Redesigning a five-helix minibinder against an actinobacterial histidine phosphatase

Target, a histidine phosphatase family protein from Actinomycetota (possibly one domain of it): MVRLRLVRHGETADHAARRFLGWRDVPLSAEGRLHARALRERLADGDYAGVWSSDLRRAVETARLARGEPRRDPRLRELDFGELEGRRWEELDARTQAALAAFDGFAAPGGETTEAFRARVVAFFDELAPGDHLVFTHGGVIRLVTRRCTGEDVYVPPCGIVDVVWGGGTTRTSGPSPR
Starting binder, a minibinder of 94 residues: DAEERLREFLELASEKAPGRLKELFESLKEVLDEDDPEKRRKAAERFVERLAEIIGLKKAVGDRIEEALSSDENYKERLVEVFNSLGKELFGFS

Folding the sequences together gives this model.
Amino acid sequence: MVRLRLVRHGETADHAARRFLGWRDVPLSAEGRLHARALRERLADGDYAGVWSSDLRRAVETARLARGEPRRDPRLRELDFGELEGRRWEELDARTQAALAAFDGFAAPGGETTEAFRARVVAFFDELAPGDHLVFTHGGVIRLVTRRCTGEDVYVPPCGIVDVVWGGGTTRTSGPSPR
Amino acid sequence: DAEERLREFLELASEKAPGRLKELFESLKEVLDEDDPEKRRKAAERFVERLAEIIGLKKAVGDRIEEALSSDENYKERLVEVFNSLGKELFGFS
Repeated sequence: MVRLRLVRHGETADHAARRFLGWRDVPLSAEGRLHARALRERLADGDYAGVWSSDLRRAVETARLARGEPRRDPRLRELDFGELEGRRWEELDARTQAALAAFDGFAAPGGETTEAFRARVVAFFDELAPGDHLVFTHGGVIRLVTRRCTGEDVYVPPCGIVDVVWGGGTTRTSGPSPR
Repeated sequence: DAEERLREFLELASEKAPGRLKELFESLKEVLDEDDPEKRRKAAERFVERLAEIIGLKKAVGDRIEEALSSDENYKERLVEVFNSLGKELFGFS
């Protein structure tokens, strides 16, 4: 059984500006570092089979401050927003907003599709050995994993924590159907 | 027009959004469409409740929504501003 503890990275400067980052490799803000350090107490007693992180700086820095040096994997990166990086929500057209809100059917020029995003994230988690895993990652990854494992998207603030059991691949059913 | 953009988004998103997101979007439409201030406040309570179920609600966001409804004249513009300020974070992107 694979048990996941998912942690969203701490705040960046662009978080306060409410701009999409995707694969832009920006550091934590001072506030983000403070909040990441505060996680140390909450995570101190965990006995993990693996401690993992996205290879983006904001996730790695969160992991270092909150627990220690993670094993990095680029499959844990946020959705690649491509040419939409740096935009705010209200600068997107309604069709793009709707695709992001549903987290399905999205494709940004120069970025990745929601299908490609799902494939790389599922592949990472399917490879994990049995046990408890601590994973520092991004909002999009947490949203995908929680939808797949529970049927409900879960959103957490920066440095928020979500615990789920990784169930492995399932076939599509009626309604939204992750793989 | 920012209100027009939001309404177009709500129509498109309601077609494909999963359960709790769909309920959130429908509750926001109810606030926007309600002309009676007392019924509008009740609709806003449902919207705040749906938002809290999804992202956990900071007191400041709930207070901003309540303040947006304090004027019958421009509550729609204020609600649009609140929603746009939450949009990126509401859907979990960094």

Proteins of this family carry an Arg-His-Gly motif whose histidine takes part in catalysis; here it is target Arg8, His9 and Gly10. The binder sits beside it, on a surface with three characters. The middle is a target helix with a greasy, small-residue face: Ala94, Ala98, Ala101 and Ala102, flanked by Trp89, Gln97 and Leu100. On one side lies a loop with Arg18, Arg19 and Phe20, near Phe81 and Phe103. On the other are Arg143, Arg147, Glu152, Asp153 and Tyr155.

In the starting design, binder helix 1 lies along the alanine face, with Phe9 at its center against target Trp89, Gln97, Ala98 and Ala101. On helix 2, Arg20 forms a salt bridge with target Glu152. Ile54 and Ile55 on helix 3 meet target Tyr155. Helix 5 brings Lys88 to the arginine loop and Phe91 to Trp89 and Ala101, and the C-terminal tail places Phe93 among target Phe20, Phe81, Leu100 and Phe103. Structures and outcomes alike are computed: a model predicted each interface and judged its binding, and nothing was measured. Each step below changed the best design so far, called the reference.

The first step made one mutation, Phe91Leu, on helix 5 of the binder. It was computed to be favorable, and the mutant became the reference. Phe91 had touched target Trp89 and Ala101, with its backbone hydrogen-bonded to Arg143. Leu91 kept all of that and added Leu100, while the neighboring Phe83 came into contact with Trp89. A smaller, flexible greasy side chain probably suits this spot at least as well as an aromatic ring.

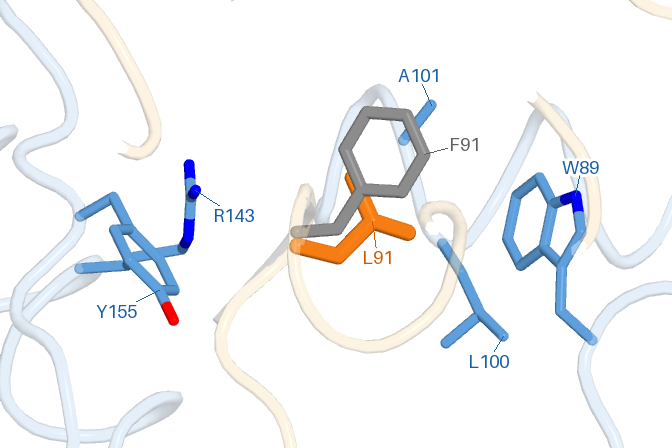
Phe91Leu, with the old side chain in gray, the new one in orange and target Trp89, Leu100, Ala101, Arg143 and Tyr155 in blue. Here and below, any dashes link polar atoms that lie close in one sampled model; some don't hold up in repeat predictions, and the text doesn't count them.

The next step combined Phe9Tyr on helix 1 with Arg20Asn on helix 2. The pair was computed to be neutral, so the reference stayed as it was. Tyr9 held every contact of Phe9 and added target Ala94. Asn20 gave up the salt bridge with target Glu152 for a hydrogen bond to the backbone of Asp153. Elsewhere, Phe25 lost Ala101 and Phe83 lost Trp89. Tyrosine keeps the aromatic ring, which may be why the center of the interface tolerated it.

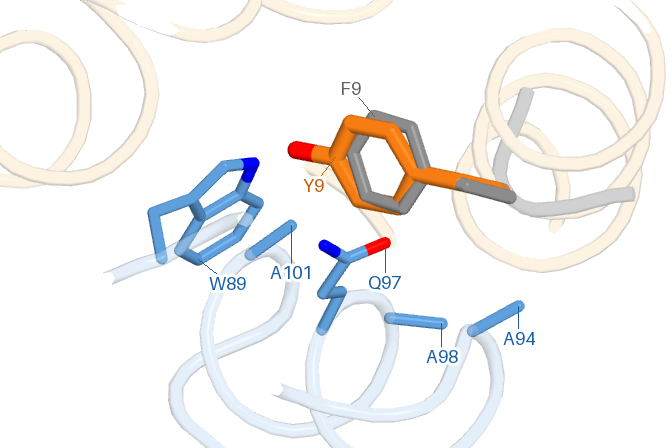
Phe9Tyr, shown with target Trp89, Ala94, Gln97, Ala98 and Ala101.

Four mutations came together in the following step: Leu12His/Ala13Phe on helix 1, Leu21Ile on helix 2 and Leu86Tyr on helix 5. The set was computed to be strongly unfavorable and was dropped. Leu12 had rested on target Ala94 and Arg95, whereas His12 met only Ala98. Position 13 moved from Ala98 to Ala101 and Ala102, and position 21 from Ala101 to Tyr155. Residue 86 had no lasting contact before or after, and Phe25 lost Ala101. Phe13 may simply be too large for a helix lying close to the target's alanines, but the four changes cannot be separated.

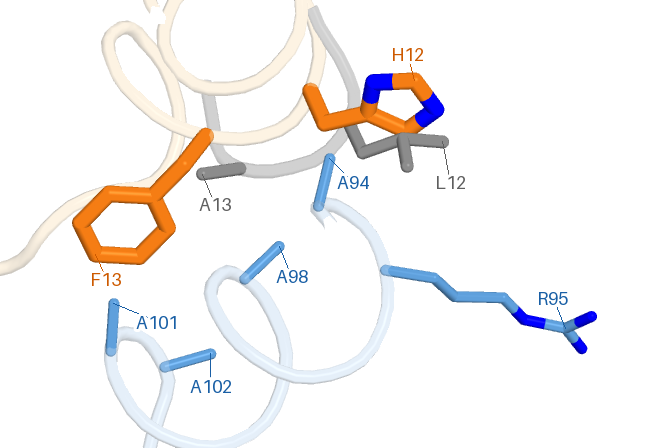
Leu12His and Ala13Phe, shown with target Ala94, Arg95, Ala98, Ala101 and Ala102.

Then came Asn84Tyr/Ser85Trp, two neighbors on helix 5. This pair too was computed to be strongly unfavorable, and the reference did not change. The listed contacts hardly account for it. Tyr84 still lay against target Glu90, as Asn84 had, and Trp85 made only the same marginal approach to Arg18 as Ser85. Leu91 even gained Phe20 and Phe93 gained Glu78, while Pro18 lost Asp153. Crowding by two large aromatic side chains in place of small polar ones is a possible cause.

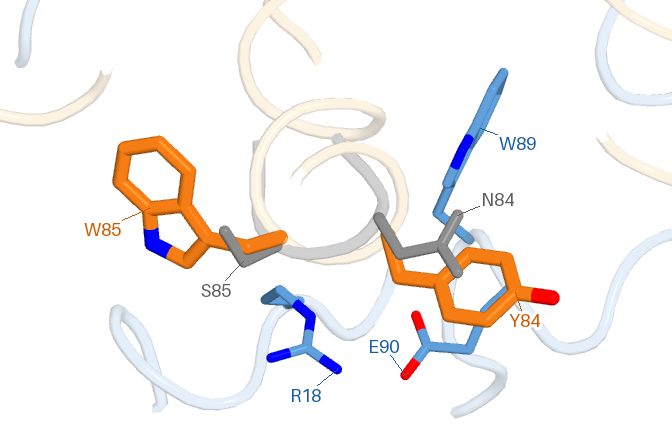
Asn84Tyr and Ser85Trp, shown with target Arg18, Trp89 and Glu90.

The fifth step joined Ala13Asn on helix 1, Ala17Gly in the loop after it, Ile55Thr on helix 3 and Glu89Asp on helix 5. Together they were computed to be unfavorable, and none was kept. Ala13 had sat firmly on target Ala98; Asn13 only grazed it. Gly17 kept a trace of contact with Ala102 but none with Ala101. Thr55 and Asp89 each came marginally near Tyr155, which their predecessors had not. Leu12 picked up Ala98 and Phe25 lost Ala101. A polar asparagine is probably a poor match for an alanine surface, though the blame cannot be assigned to it alone.

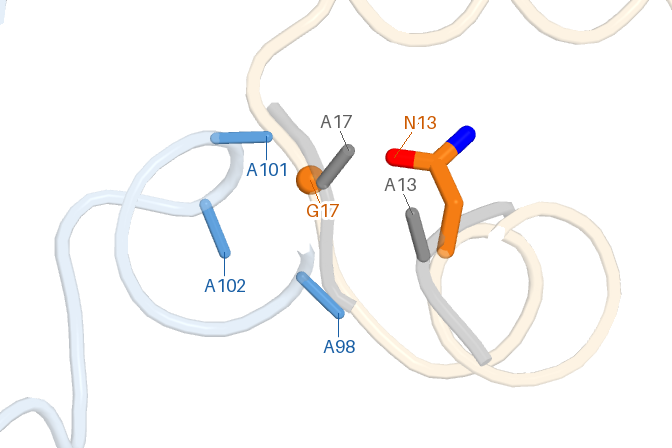
Ala13Asn and Ala17Gly, shown with target Ala98, Ala101 and Ala102.

Helix 1 was changed again with Phe9Leu/Lys16His. The model computed this pair to be unfavorable, and the reference stood. Leu9 kept target Trp89, Gln97 and Ala98 but lost Ala101, and Phe83 also let go of Trp89. His16 skimmed Ala102 just as Lys16 had. Leucine is smaller than phenylalanine and has no ring, so it likely fills the center of this site less well.

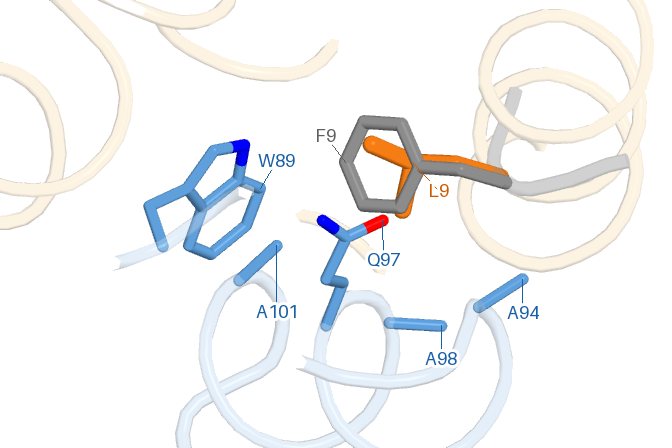
Phe9Leu, shown with target Trp89, Ala94, Gln97, Ala98 and Ala101.

Two loop residues were replaced next, Pro18Met after helix 1 and Ser94Ala at the C-terminus. The result was computed to be unfavorable, and the pair was not carried forward. Ser94 had formed hydrogen bonds to target Arg58 and Glu78, with its backbone also bonded to Leu21, Gly22 and Glu78; Ala94 kept only loose proximity to that region. Met18 exchanged Asp153 for a faint touch on Arg147. Lys16 gained Ala102 and a salt bridge with Asp104, and Glu89 gained Tyr155, but Leu12 lost Ala94, Ala13 lost Ala98 and Leu91 lost its backbone bond to Arg143. Alanine has no hydroxyl group with which to replace serine's polar contacts, a likely part of the cost.

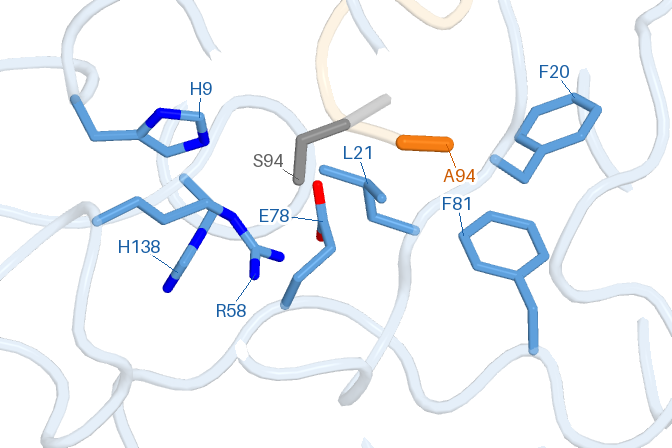
Ser94Ala, shown with target His9, Phe20, Leu21, Arg58, Glu78, Phe81 and His138.

Leu21Tyr on helix 2 and Ile55Met on helix 3 were then made together. They were computed to be favorable, and this double mutant, still carrying Leu91, became the new reference. Tyr21 left target Ala101 and made light contact with Asp153 and Tyr155. Met55 settled against Tyr155, which Ile55 had not held in the previous reference. Glu89 gained a hydrogen bond to Tyr155 and the backbone of Asn84 one to Arg18. Leu12 gained Ala98 as Ala13 lost it, and Pro18 lost Asp153. Methionine's longer greasy side chain may explain the new hold on Tyr155, but the two mutations were never tested apart.

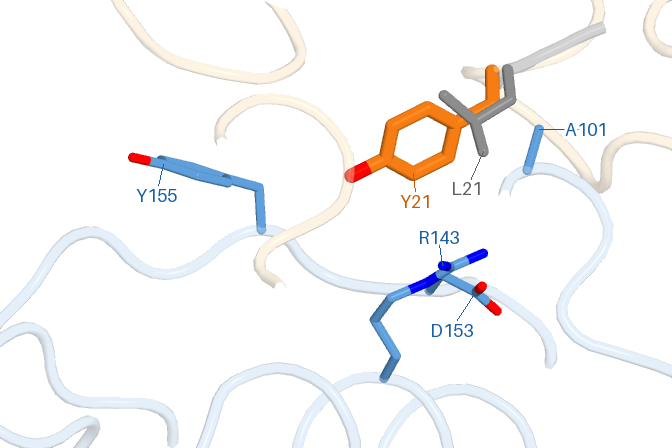
Leu21Tyr, shown with target Ala101, Arg143, Asp153 and Tyr155.

Against this new reference came Lys16Arg on helix 1 with Ser94Arg at the C-terminus. The combination was computed to be unfavorable and was set aside. Arg16 only brushed target Ala102, as Lys16 had. Arg94 gave up the hydrogen bonds of Ser94 to Arg58 and Glu78 and its backbone bonds to Leu21, Gly22 and Glu78, and instead met His15, with a hydrogen bond, and Pro158. Phe83 gained Gln97, while Phe93 lost Gly140. A large charged side chain probably cannot stand in for a small serine here.

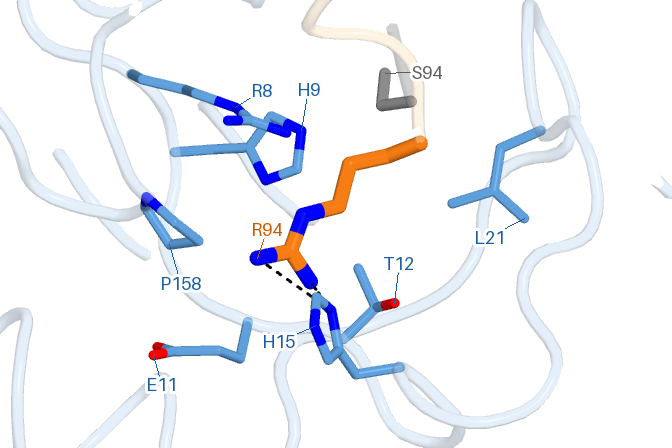
Ser94Arg, shown with target Arg8, His9, Glu11, Thr12, His15, Leu21 and Pro158.

Lys16Arg returned in the tenth step, now with Pro18Arg in the adjoining loop. This version was computed to be neutral, leaving the reference in place. Arg16 formed a hydrogen bond to the backbone of target Asp104. Pro18 had loosely touched Ala101, Ala102, Arg147 and Asp153; Arg18 instead lay close to Arg147. Two positive charges side by side usually repel, but any such cost did not shift the overall prediction.

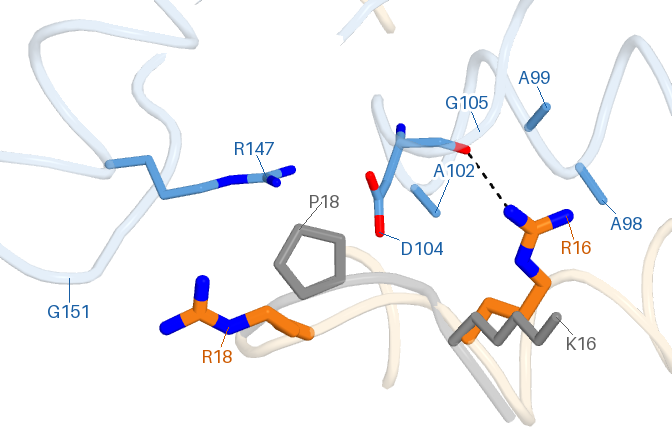
Lys16Arg and Pro18Arg, shown with target Ala98, Ala99, Ala102, Asp104, Gly105, Arg147 and Gly151.

The eleventh step was a single mutation, Gly62Ile, on helix 4. It was computed to make no real difference, and the reference was retained. Neither residue reached the target, which fits the flat result. The only contact change was at Ala13, which came back onto target Ala98.

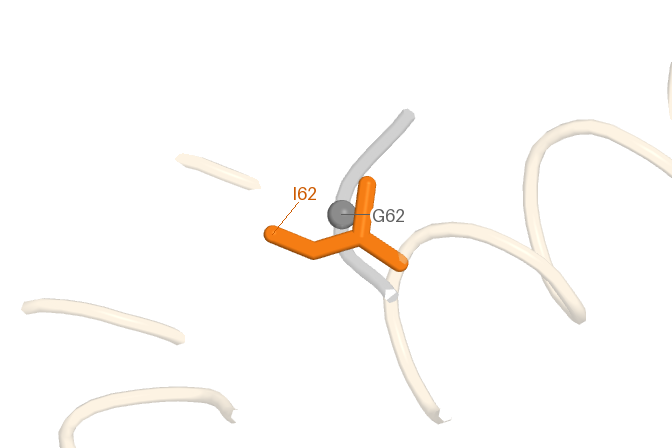
Gly62Ile on the binder, with no target residue close enough to be drawn.

Four mutations followed at once: Lys16Arg on helix 1, Glu26Arg on helix 2, and Phe83Met and Lys88Ile on helix 5. The set was computed to be favorable and became the reference. Arg16 now lay on target Ala99 and Ala102 and hydrogen-bonded to the backbone of Asp104. Met83 kept Trp89, and residue 26 touched nothing in either form. Lys88 had sat on Arg18, Arg19 and Phe20; Ile88 met Arg19, Phe20, Arg88 and Trp89. Phe9 gained Ala94, but Arg5 lost a hydrogen bond to the backbone of Leu92, the backbone of Asn84 lost Arg18, and Ser94 lost Arg58. Removing a positive charge from beside target arginines is a plausible contributor, though no single change can be credited.

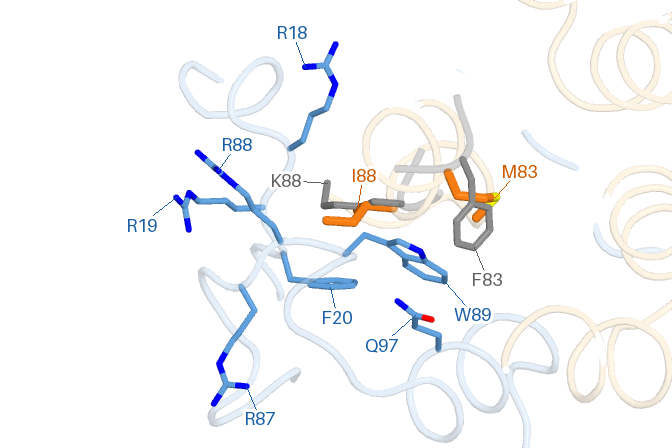
Lys88Ile and Phe83Met, shown with target Arg18, Arg19, Phe20, Arg87, Arg88, Trp89 and Gln97.

Position 16 was then examined alone, with Arg16Lys. This was computed to be neutral, and the reference kept its arginine. Lys16 lost the hydrogen bond to the backbone of target Asp104 and the contact with Ala99, retaining a slight touch on Ala102. Those contacts of Arg16 seem to be worth little, perhaps because this is the edge of the interface.

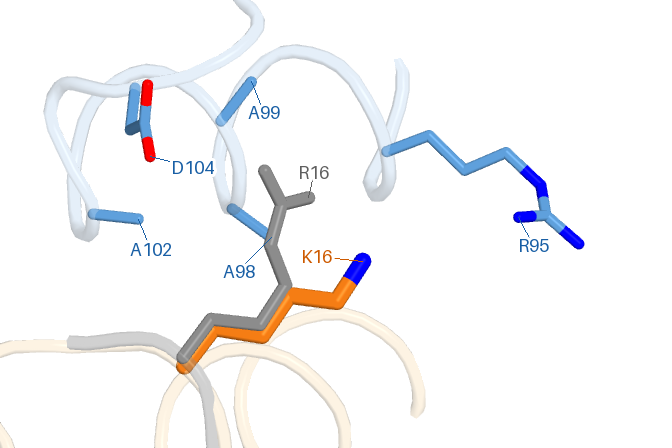
Arg16Lys, shown with target Arg95, Ala98, Ala99, Ala102 and Asp104.

The same position was changed to a greasy residue with Arg16Leu. Again the mutation was computed to be neutral, and again the reference stood. Leu16 gave up the same contacts and, like lysine, just reached target Ala102. Since charged and uncharged side chains came out alike, charge at position 16 appears to matter little.

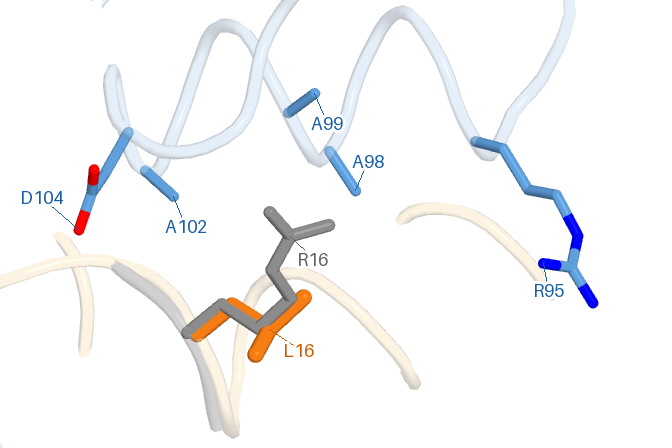
Arg16Leu, shown with target Arg95, Ala98, Ala99, Ala102 and Asp104.

The fifteenth step combined Glu8Gly on helix 1, Tyr21Asp on helix 2, and Met83Phe and Leu91Ile on helix 5. The group was computed to be strongly unfavorable and was rejected. In the reference, Glu8 lay on target Ala94, Tyr21 on Asp153, Met83 on Trp89, and Leu91 on Trp89, Leu100 and Ala101. The model could not place the mutant reliably, so there are no new contacts to compare. One suspect is Asp21, which would put a negative charge where Tyr21 had faced Asp153.

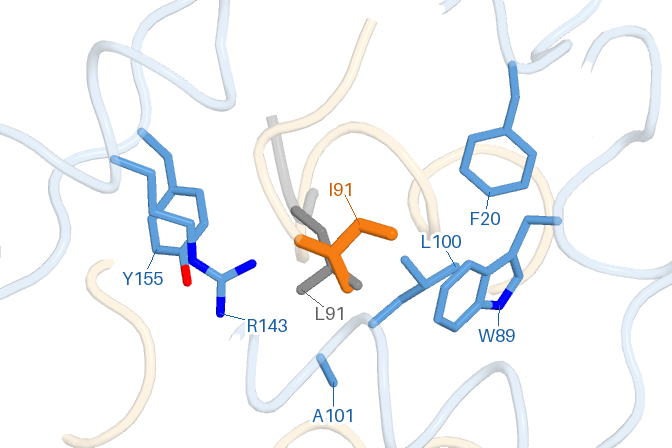
Leu91Ile, shown with target Phe20, Trp89, Leu100, Ala101, Arg143 and Tyr155.

Glu8Tyr on helix 1 was tried by itself. It was computed to be neutral, so Glu8 stayed. Tyr8 kept target Ala94 and added contact and a hydrogen bond with Arg95. The extra contacts brought no predicted gain, and nothing in them shows why.

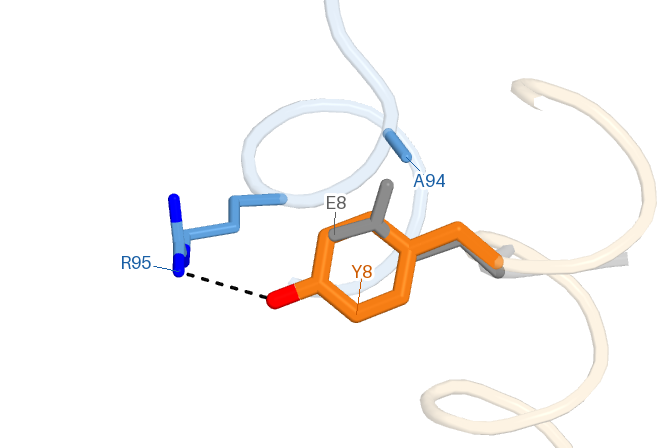
Glu8Tyr, shown with target Ala94 and Arg95.

Phe9Leu came back on helix 1, this time with Ile54Arg on helix 3. The two were computed to be strongly unfavorable, and the reference was left unchanged. Leu9 kept target Gln97 and Ala98 but lost Trp89, Ala94 and Ala101. Arg54 only skirted Tyr155, where Ile54 had sat firmly, and Leu12 lost Arg95. Both changes removed greasy contact, which probably hurt, but their shares are unknown.

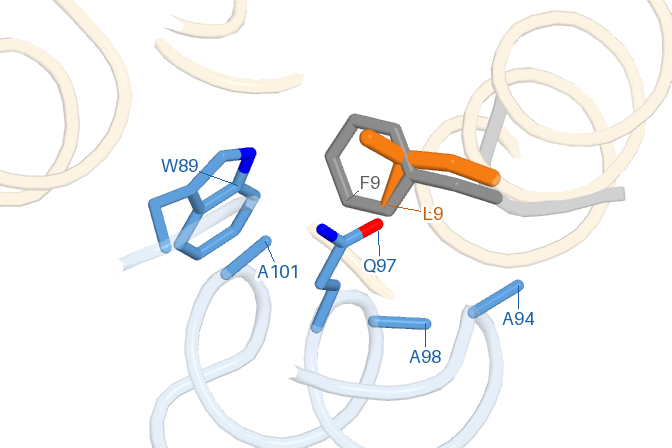
Phe9Leu, shown with target Trp89, Ala94, Gln97, Ala98 and Ala101.

The best design overall is therefore the reference set by Lys16Arg/Glu26Arg/Phe83Met/Lys88Ile, which also carries Phe91Leu and Leu21Tyr/Ile55Met. It is computed to be far more favorable than the starting design.

Final binder: DAEERLREFLELASERAPGRYKELFRSLKEVLDEDDPEKRRKAAERFVERLAEIMGLKKAVGDRIEEALSSDENYKERLVEVMNSLGIELLGFS

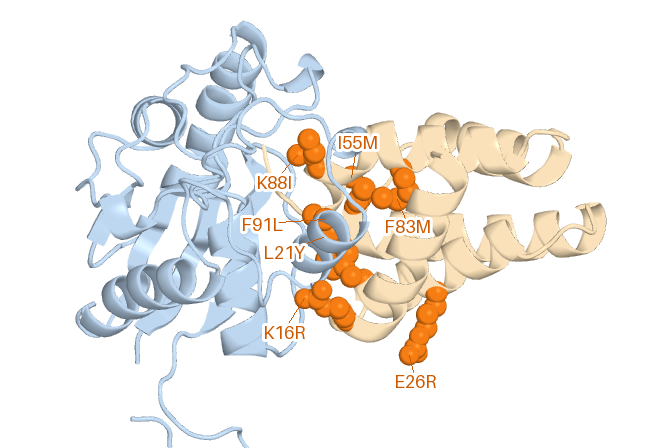
The whole final complex, with the target in pale blue, the binder in pale orange and the side chains that differ from the start as orange spheres.

What this target wants, as far as the predictions go, is a greasy center with well-placed polar contacts around it. At position 9 they favor an aromatic side chain against target Trp89 and the alanines: tyrosine was tolerated, while leucine fared badly twice, each time with a companion mutation. At position 91 they favor leucine over phenylalanine, the clearest single result; isoleucine was tried only within a failed group. Position 13 is best left as alanine, since larger or polar replacements appeared only in unfavorable sets.

Around target Tyr155, the predictions favor isoleucine at 54 and methionine at 55, with tyrosine at 21 close by, although the last two were only tested together. Near the target's arginine loop they favor isoleucine at 88 over lysine, with methionine at 83 beside it, again as part of a group. Bulky aromatics at 84 and 85 are best avoided.

At the C-terminus, serine is the safer choice at 94: alanine and arginine both came out unfavorable in pairs, and arginine's partner, Lys16Arg, was harmless in another pairing. The final interface shows no firm contact for Ser94, however, so that lesson is provisional. Positions 8, 16 and 62 tolerated single changes and offer room to adjust other properties. Extra contacts at 8 and 16 brought no predicted gain, so a new contact at the rim is no assurance of a better binder.